A glutamate on a β-strand lies amid the site considered here, on a 2OG-Fe dioxygenase family protein from Pseudomonadota. The binder is a nanobody, numbered sequentially rather than by an antibody scheme. Nothing was measured: all structures and effects on binding are computed.

Target: MSLACAQIVLDAQAVQSMGDDINKHGWAYRDGQGLAQRFNLDADSWAEFASYWDGLVLDEYMADRGTYRLRRYSEFDYRVGGSLHKLPHAPYEQARYINTLNGGVARHFLPLEDGMVEHPFFTALLSGMARVFDRAAGATCDWNIRLHPYRIVTNDAEQGKPTPEGRHRDGVDYIVMLLIRRVGITGGTTRVSNPLNKTLCEVTLANGLDMIVGDDQQIMHEVSPINSLEIGRQGHRDALVIAFTRKGG

Starting nanobody: QVQLQESGGGLVQAGGSLRLSCTTSGRTFSDLGMSWFRQAPGEEREFVGAINQDTGTIYYADSVKGRFTISRDNAKNTFYLQMNSLKTEDTAVYYCAANAAGFFSRSESYYQYWGQGTQVTVSS

Backbone model:
């Protein structure tokens, strides 16, 4: 019997249902409690994974000169059935038409910590979402995967802005927006819309592992600013944004 | 569990008005994301309008915007659809729906609780 050997892995039913929802609607929402069951992820493993947000560092590339965003960045290649390959560390860059705030600027961020990359849930998350996006795409794909852990801070002096550029898309094929935690804040509501600015979904991700996934070719997204819940206290919103792009089409 | 009961449907001439009501029981009304959907014979169910419990924002389908108004009365556990300037194409069974998470979606798949529906017929 191998109950002690049970793996953290996204089950086939969840892969099917999420992939089908993305095909039908362009997006899907899943609550964190349900996803924890679908991943076979226990609370201690989740808490250990989430602890890596305490090691994020100030983003010095904010065009609005804000000091409210902490982050790291790493990039991976993955194909379902293969191994997760971390790419040599490189600056992050987007085209100007995709990101009018920072497009055309090479941004040098620290890589993800080795402990985060080696965590069993990290691999399960990326491989699980690759399976979801393979289903949405209708083919087994070679994926480029960009990882953006964020901490958005807010206090009396500065309002935290999870999407300072406002309503946008990332210029990739699929995105994952995963909530890690909320501490002492209001706001941070996610709006998913079509290109004509019609709202398709509006949800405040509230609990750890709450997730929205989307077809970045069909939808746009934004997250409302955050404010401190309690005067005189700092608050923050921790999130993971994962961008999947097909390699070679 | 949540129980939803629609009322206020009926026959009305084009240009007229009706007000639909949806009463809830079994759970705290103010925690629910509430929506109206409708289904004409032989067609798929379509979104009419909703309120996001978290933000209070009210959303409408383009086909009813400016003519229909959504409101709610938390003291009466009642969710309303005021329908003005009715057209024959508004003829449908109207359903009240709720999601337990309190958020807005245009997709019926995110609503766990449904009423039995109330018929609205708009005659020319």
């Amino acid at each position: 019997m191998s109950l002690a050997c049970a793996q953290i892995v996204l089950d086939a039913q969840a892969v099917q249902s999420m992939g089908d929802d993305i095909n039908k609607h362009g997006w899907a929402y899943r609550d964190g409690q349900g996803l924890a069951q679908r991943f076979n992820l226990d609370a201690d493993s989740w808490a250990e994974f989430a602890s890596y947000w305490d090691g994020l560092v100030l983003d010095e590339y904010m065009a609005d000169r804000g000091t409210y965003r902490l982050r790291r960045y790493s990039e991976f290649d993955y194909r379902v059935g293969g191994s997760l390959h971390k790419l040599p560390h490189a600056p992050y860059e987007q085209a100007r038409y995709i990101n009018t705030l920072n497009g055309g600027v090479a941004r040098h961020f620290l890589p993800l910590e080795d402990g985060m990359v080696e965590h069993p849930f990290f691999t399960a998350l990326l491989s699980g979402m690759a399976r979801v996006f393979d289903r949405a795409a209708g083919a087994t794909c070679d994926w480029n995967i960009r990882l953006h852990p964020y901490r958005i801070v807010t206090n009396d002096a500065e309002q935290g802005k999870p999407t300072p550029e406002g309503r946008h898309r990332d210029g990739v094929d699929y995105i994952v927006m995963l909530l890690i935690r909320r501490v002492g804040i209001t706001g941070g509501t996610t709006r998913v819309s079509n290109p004509l600015n019609k709202t398709l979904c509006e949800v405040t991700l509230a609990n750890g592992l709450d997730m929205i996934v989307g077809d970045d070719q069909q939808i746009m997204h934004e997250v409302s600013p955050i404010n401190s819940l309690e005067i005189g206290r700092q608050g923050h919103r921790d999130a993971l944004v994962i961008a999947f792009t097909r390699k070679g089409g | 569990q949540v129980q939803l009961q629609e009322s206020g449907g009926g026959l009305v001439q084009a240009g007229g008005s009706l007000r639909l009501s949806c009463t809830t029981s079994g759970r705290t009304f103010s925690d629910l994301g509430m929506s109206w959907f409708r289904q004409a014979p032989g067609e798929e169910r379509e979104f009419v309008g909703a309120i996001n419990q978290d933000t209070g924002t009210i959303y409408y389908a383009d086909s009813v915007k400016g003519r229909f108004t959504i409101s709610r009365d938390n003291a009466k556990n009642t969710f309303y659809l005021q329908m003005n300037s009715l057209k024959t194409e508004d003829t449908a069974v109207y359903y009240c729906a709720a999601n337990a998470a309190g958020f807005f979606s245009r997709s019926e798949s995110y609503y766990q609780y449904w009423g039995q529906g109330t018929q609205v017929t708009v005659s020319s």

Each trial mutates the template, the best nanobody so far.

The first trial is Ser105→Gly/Tyr110→Ile, in CDR3. Both original residues touch target Trp27, and Tyr110 also hydrogen-bonds to Arg30 and the Tyr29 backbone. The variant's predicted affinity decreases. No reliable pose emerges; lost hydrogen bonds or a looser loop could be responsible.

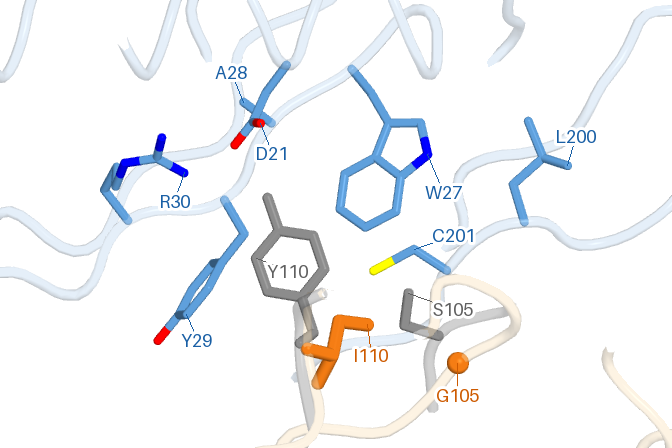
Ser105→Gly/Tyr110→Ile overlaid on the template's pose near Trp27, Tyr29 and Arg30, with old side chains gray, new ones orange and target residues blue. In every panel, a dashed line is a polar contact in that particular model; some don't hold up in repeat predictions, and the text doesn't count them.

Tyr59→His/Tyr110→Phe alters Tyr110 again, along with a CDR2 tyrosine that touches target Thr199 and hydrogen-bonds to Glu202. In short, binding is predicted to worsen. The placement is uncertain, but both mutations remove a hydroxyl, suggesting that at least one matters.

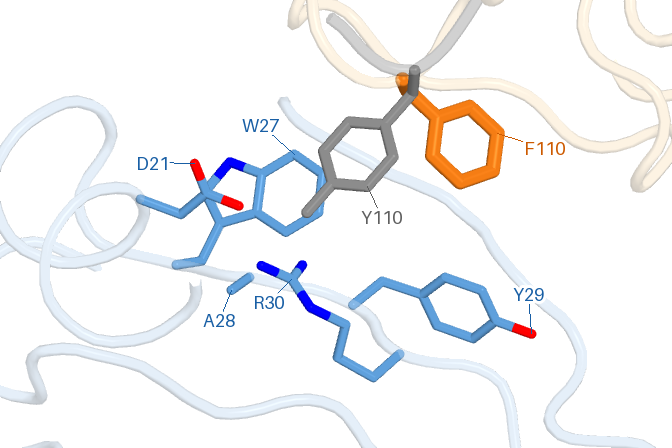
Tyr110→Phe beside target Trp27, Tyr29 and Arg30.

Ser105→Thr/Ser107→Ile replaces CDR3 serines, the first resting on target Trp27, the second hydrogen-bonded to His25 on a helix. The pair is expected to strengthen the complex greatly and enters the template. Thr105 still meets Trp27, while Ile107 lies against both His25 and Trp27, probably burying more ring surface.

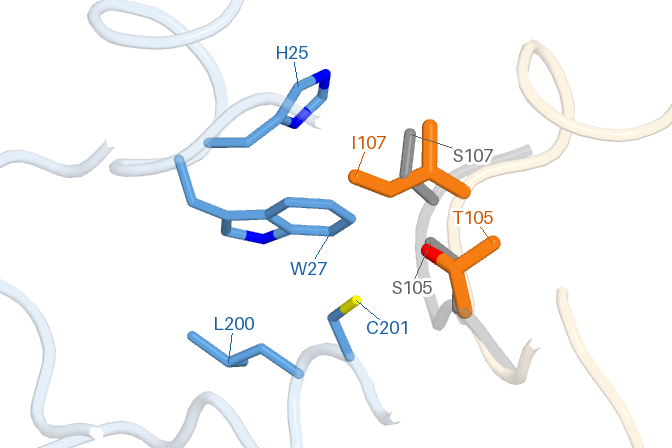
Ser105→Thr/Ser107→Ile with target His25 and Trp27.

Phe104→His changes a CDR3 residue that covers target Thr199, Cys201 and Glu202 and pairs with the Glu202 backbone. The prediction: much worse. No dependable pose results, and the smaller, more polar ring presumably covers this stretch poorly.

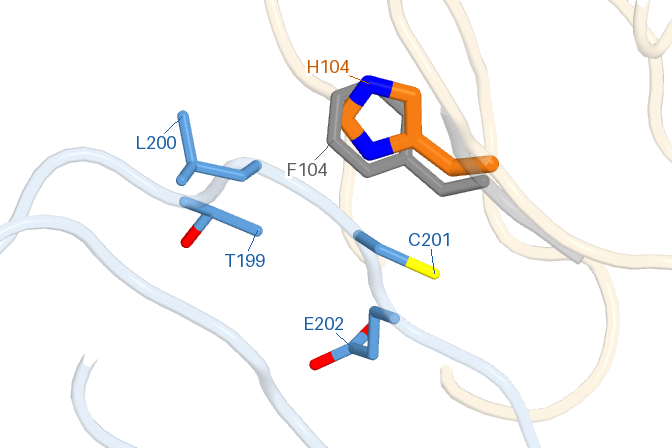
Phe104→His along target Thr199 to Glu202.

Thr55→Tyr/Tyr59→Asn replaces CDR2 residues that hydrogen-bond to target Glu202 and touch Thr189 and Thr199, respectively. Computed affinity falls sharply. The complex cannot be modelled with confidence, but tyrosine may be too long, or asparagine too short, to meet the carboxylate.

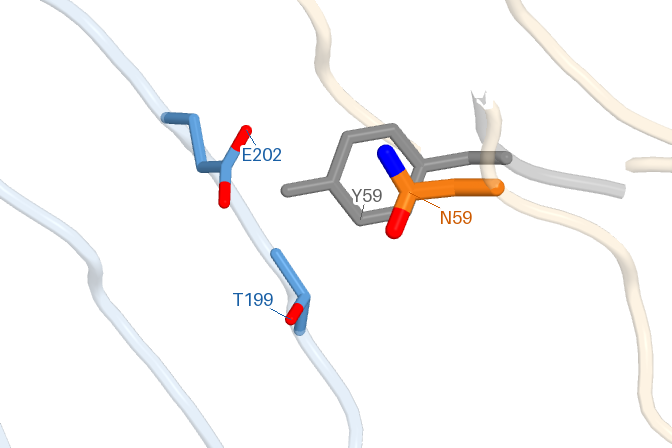
Tyr59→Asn near target Thr199 and Glu202.

Ile107→Ser restores serine where isoleucine contacts target His25 and Trp27. Put briefly, weaker binding is expected. Serine regains the His25 hydrogen bond but loses Trp27. This single mutation isolates position 107, where nonpolar contact appears to be worth more than that bond.

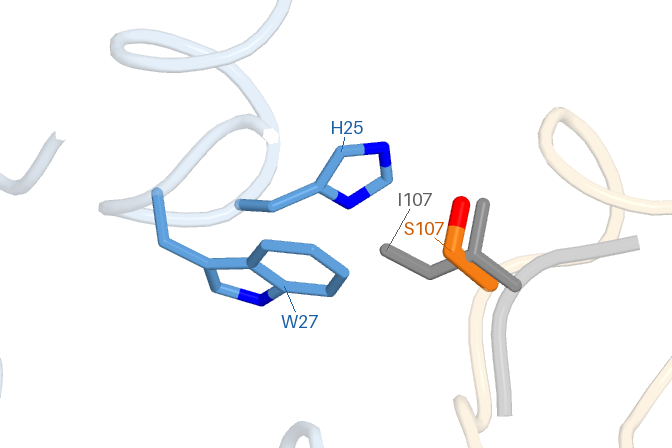
Ile107→Ser beside target His25 and Trp27.

Phe103→Trp/Tyr110→Arg alters CDR3 residues that share target Tyr29. Phe103 also touches Cys201 and Val203, while Tyr110 now hydrogen-bonds to Asp21 as well as Arg30. The mutations are expected to weaken the complex greatly. Without a trustworthy pose, crowding by tryptophan and repulsion between arginines remain conjectures.

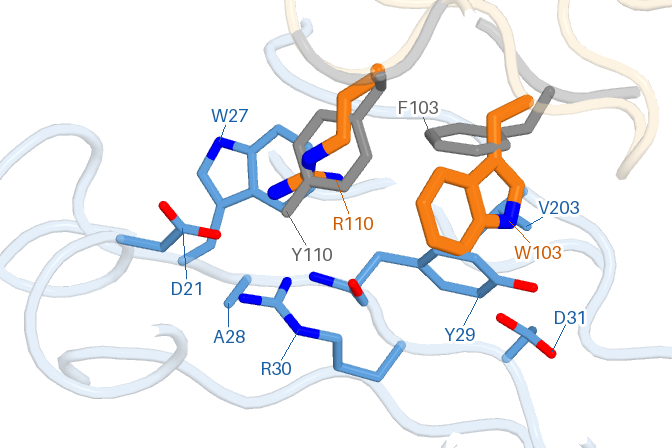
Phe103→Trp/Tyr110→Arg overlaid on the template's pose near target Asp21, Tyr29, Arg30 and Val203.

Arg106→Asp reverses a CDR3 charge. The arginine hydrogen-bonds to the backbone of target Thr199 and lies against the positively charged Lys198. The computed verdict: better, and Asp106 joins the template. Aspartate only grazes Lys198 and Leu200, so relief of charge repulsion is the likely explanation.

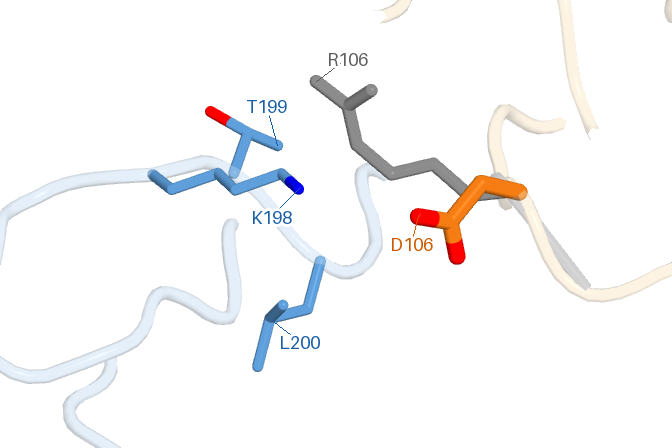
Arg106→Asp with target Lys198, Thr199 and Leu200.

Tyr59→Ile/Phe104→His replaces aromatic residues that both contact target Thr199 and Glu202. Predicted affinity drops steeply. Ile59 makes no lasting contact, and His104 touches only Glu202, without the backbone pairing. New hydrogen bonds from the binder's Thr57 and Thr105 apparently cannot compensate.

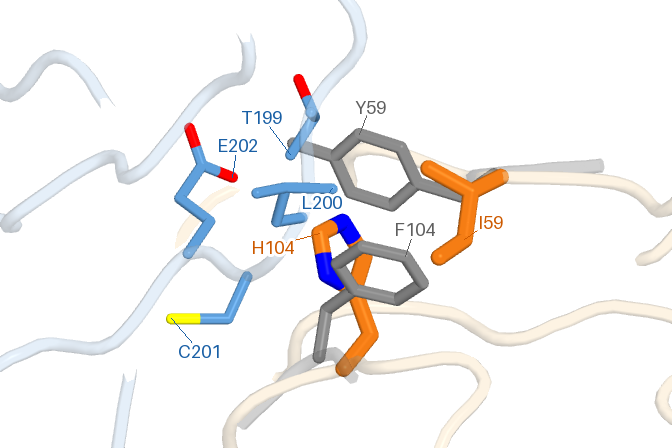
Tyr59→Ile/Phe104→His along target Thr199 to Glu202.

Asn52→Ile changes a CDR2 residue that hydrogen-bonds to the side chain and backbone of target Glu202. The forecast, in short, is poorer binding. Isoleucine touches the glutamate without either bond, and the binder's Thr55 loses its bond there too. A purely nonpolar side chain probably leaves these polar groups unsatisfied.

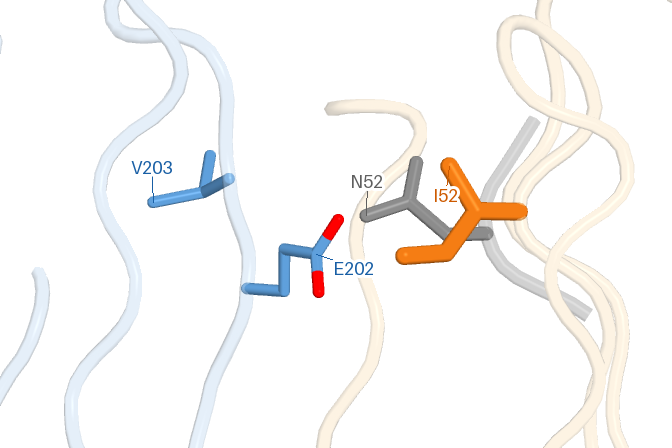
Asn52→Ile beside target Glu202 and Val203.

Asn52→His/Phe103→Leu replaces the same asparagine, together with the ring lying against target Tyr29, Cys201 and Val203. The pair is expected to strengthen the complex and is carried forward. His52 rests on Glu202 and keeps the bond to its backbone, which isoleucine lacks; Leu103 retains phenylalanine's partners. The fit may be closer, but neither mutation can be credited alone.

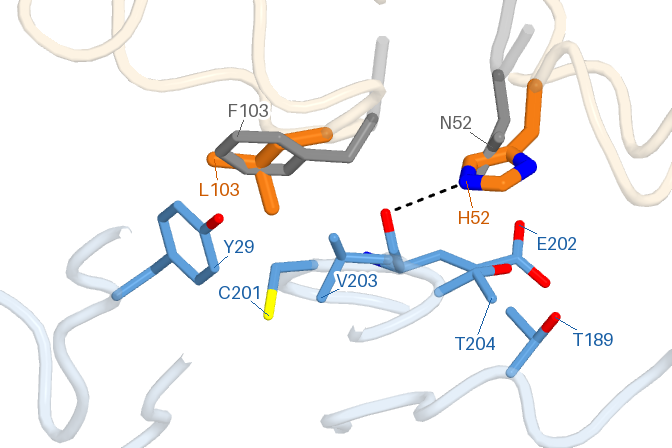
Asn52→His/Phe103→Leu with target Tyr29, Cys201, Glu202 and Val203.

Leu103→Arg/Asp106→Glu changes that leucine and an aspartate that, in the current template, forms a salt bridge with target Lys198. The prediction: far worse. No convincing pose is found. A charge among the largely nonpolar partners of position 103 is plausibly costly, although the longer glutamate may contribute.

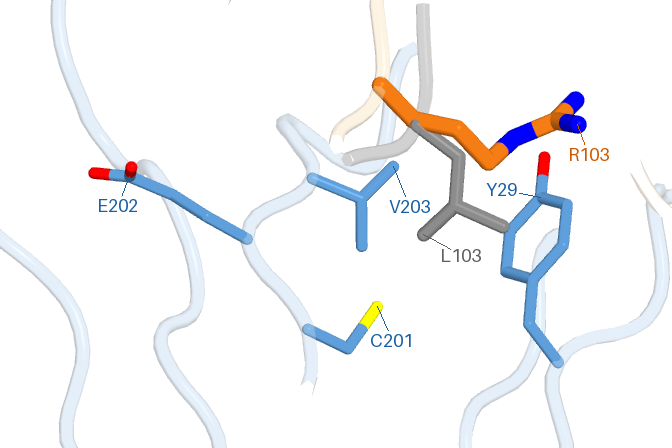
Leu103→Arg near target Tyr29, Cys201 and Val203.

Leu103→Phe/Ile107→Tyr enlarges the same leucine and the isoleucine bridging target His25 and Trp27. Modelled affinity decreases greatly. Both positions keep their partners, so their contacts do not explain the result. The binder's Thr55 loses its hold on Glu202, perhaps because added bulk shifts the nanobody.

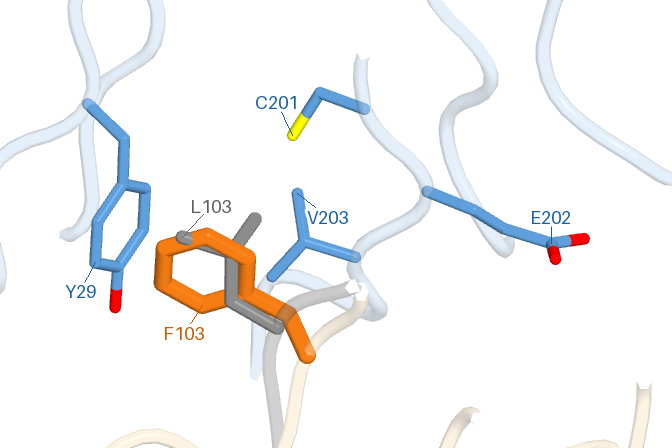
Leu103→Phe beside target Tyr29, Cys201 and Val203.

Thr55→Ser/Ile107→Tyr repeats the mutation at 107 and trims a threonine that touches target Thr189 and Glu202. In brief, binding is predicted to weaken. Ser55 keeps only the Glu202 hydrogen bond. Tyr107 meets both rings and hydrogen-bonds to His25, but the binder's His52 loses its bond to the Glu202 backbone. Tyrosine may be too large here, though it is never tested alone.

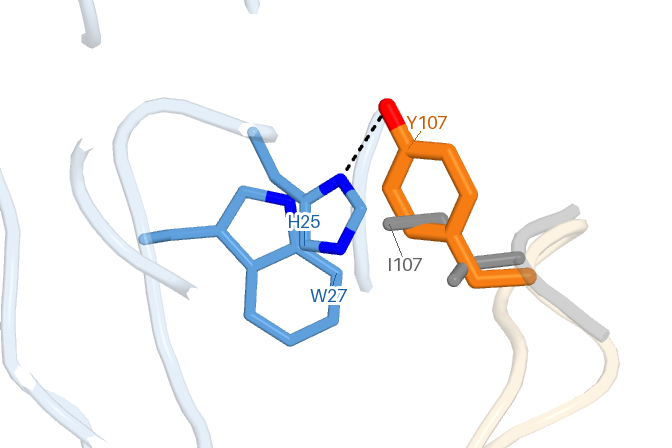
Ile107→Tyr with target His25 and Trp27.

Thr55→Gln/Gly102→Thr changes that threonine and a CDR3 glycine that just brushes target Glu202 and Val203. The pair is expected to weaken the complex. Gln55 keeps Thr189 but loses Glu202, while Thr102 remains peripheral. Either the missing hydrogen bond or reduced loop flexibility could account for this.

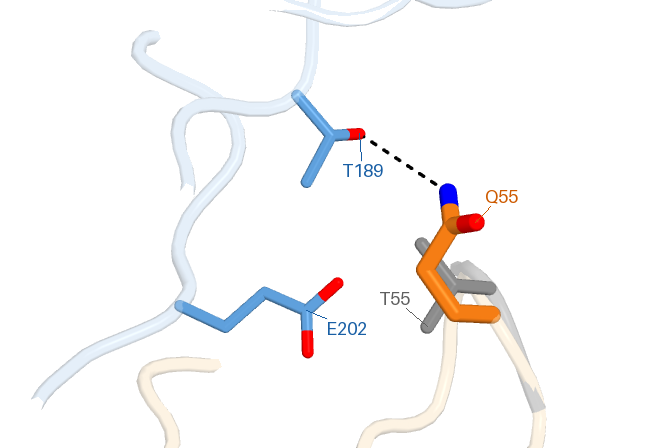
Thr55→Gln near target Thr189 and Glu202.

The highest-ranked design carries Asn52→His/Phe103→Leu/Ser105→Thr/Arg106→Asp/Ser107→Ile. Its interface is confidently modelled, and it is predicted to bind far better than the starting nanobody.

Final nanobody: QVQLQESGGGLVQAGGSLRLSCTTSGRTFSDLGMSWFRQAPGEEREFVGAIHQDTGTIYYADSVKGRFTISRDNAKNTFYLQMNSLKTEDTAVYYCAANAAGLFTDIESYYQYWGQGTQVTVSS

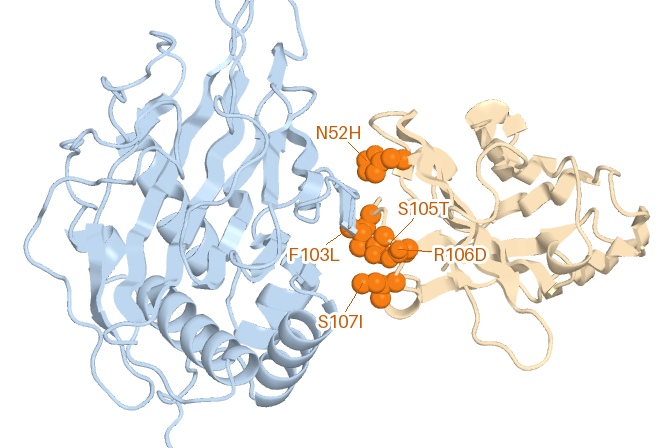
The final complex, with the target pale blue, the nanobody pale orange and side chains that differ from the start as orange spheres.

The predictions favor a binder that surrounds target Glu202 with hydrogen bonds, from His52, Thr55, Tyr59 and the backbone of Phe104, whose nonpolar ring is preferred to histidine. They favor medium-sized aliphatic side chains nearby: Ile107 against target His25 and Trp27 and, at least alongside His52, Leu103 against Tyr29, Cys201 and Val203. The binder's Thr105 and Tyr110 also cover Trp27, with the tyrosine supplying hydrogen bonds to Asp21, Tyr29 and Arg30. Aspartate at 106 complements target Lys198.

The predictions disfavor positive charge at 106, a purely nonpolar residue at 52 and serine at 107. Less directly, since the evidence comes from paired mutations, they argue against charge at 103, bulky rings at 55 or 107, and replacing either Tyr59 or Tyr110.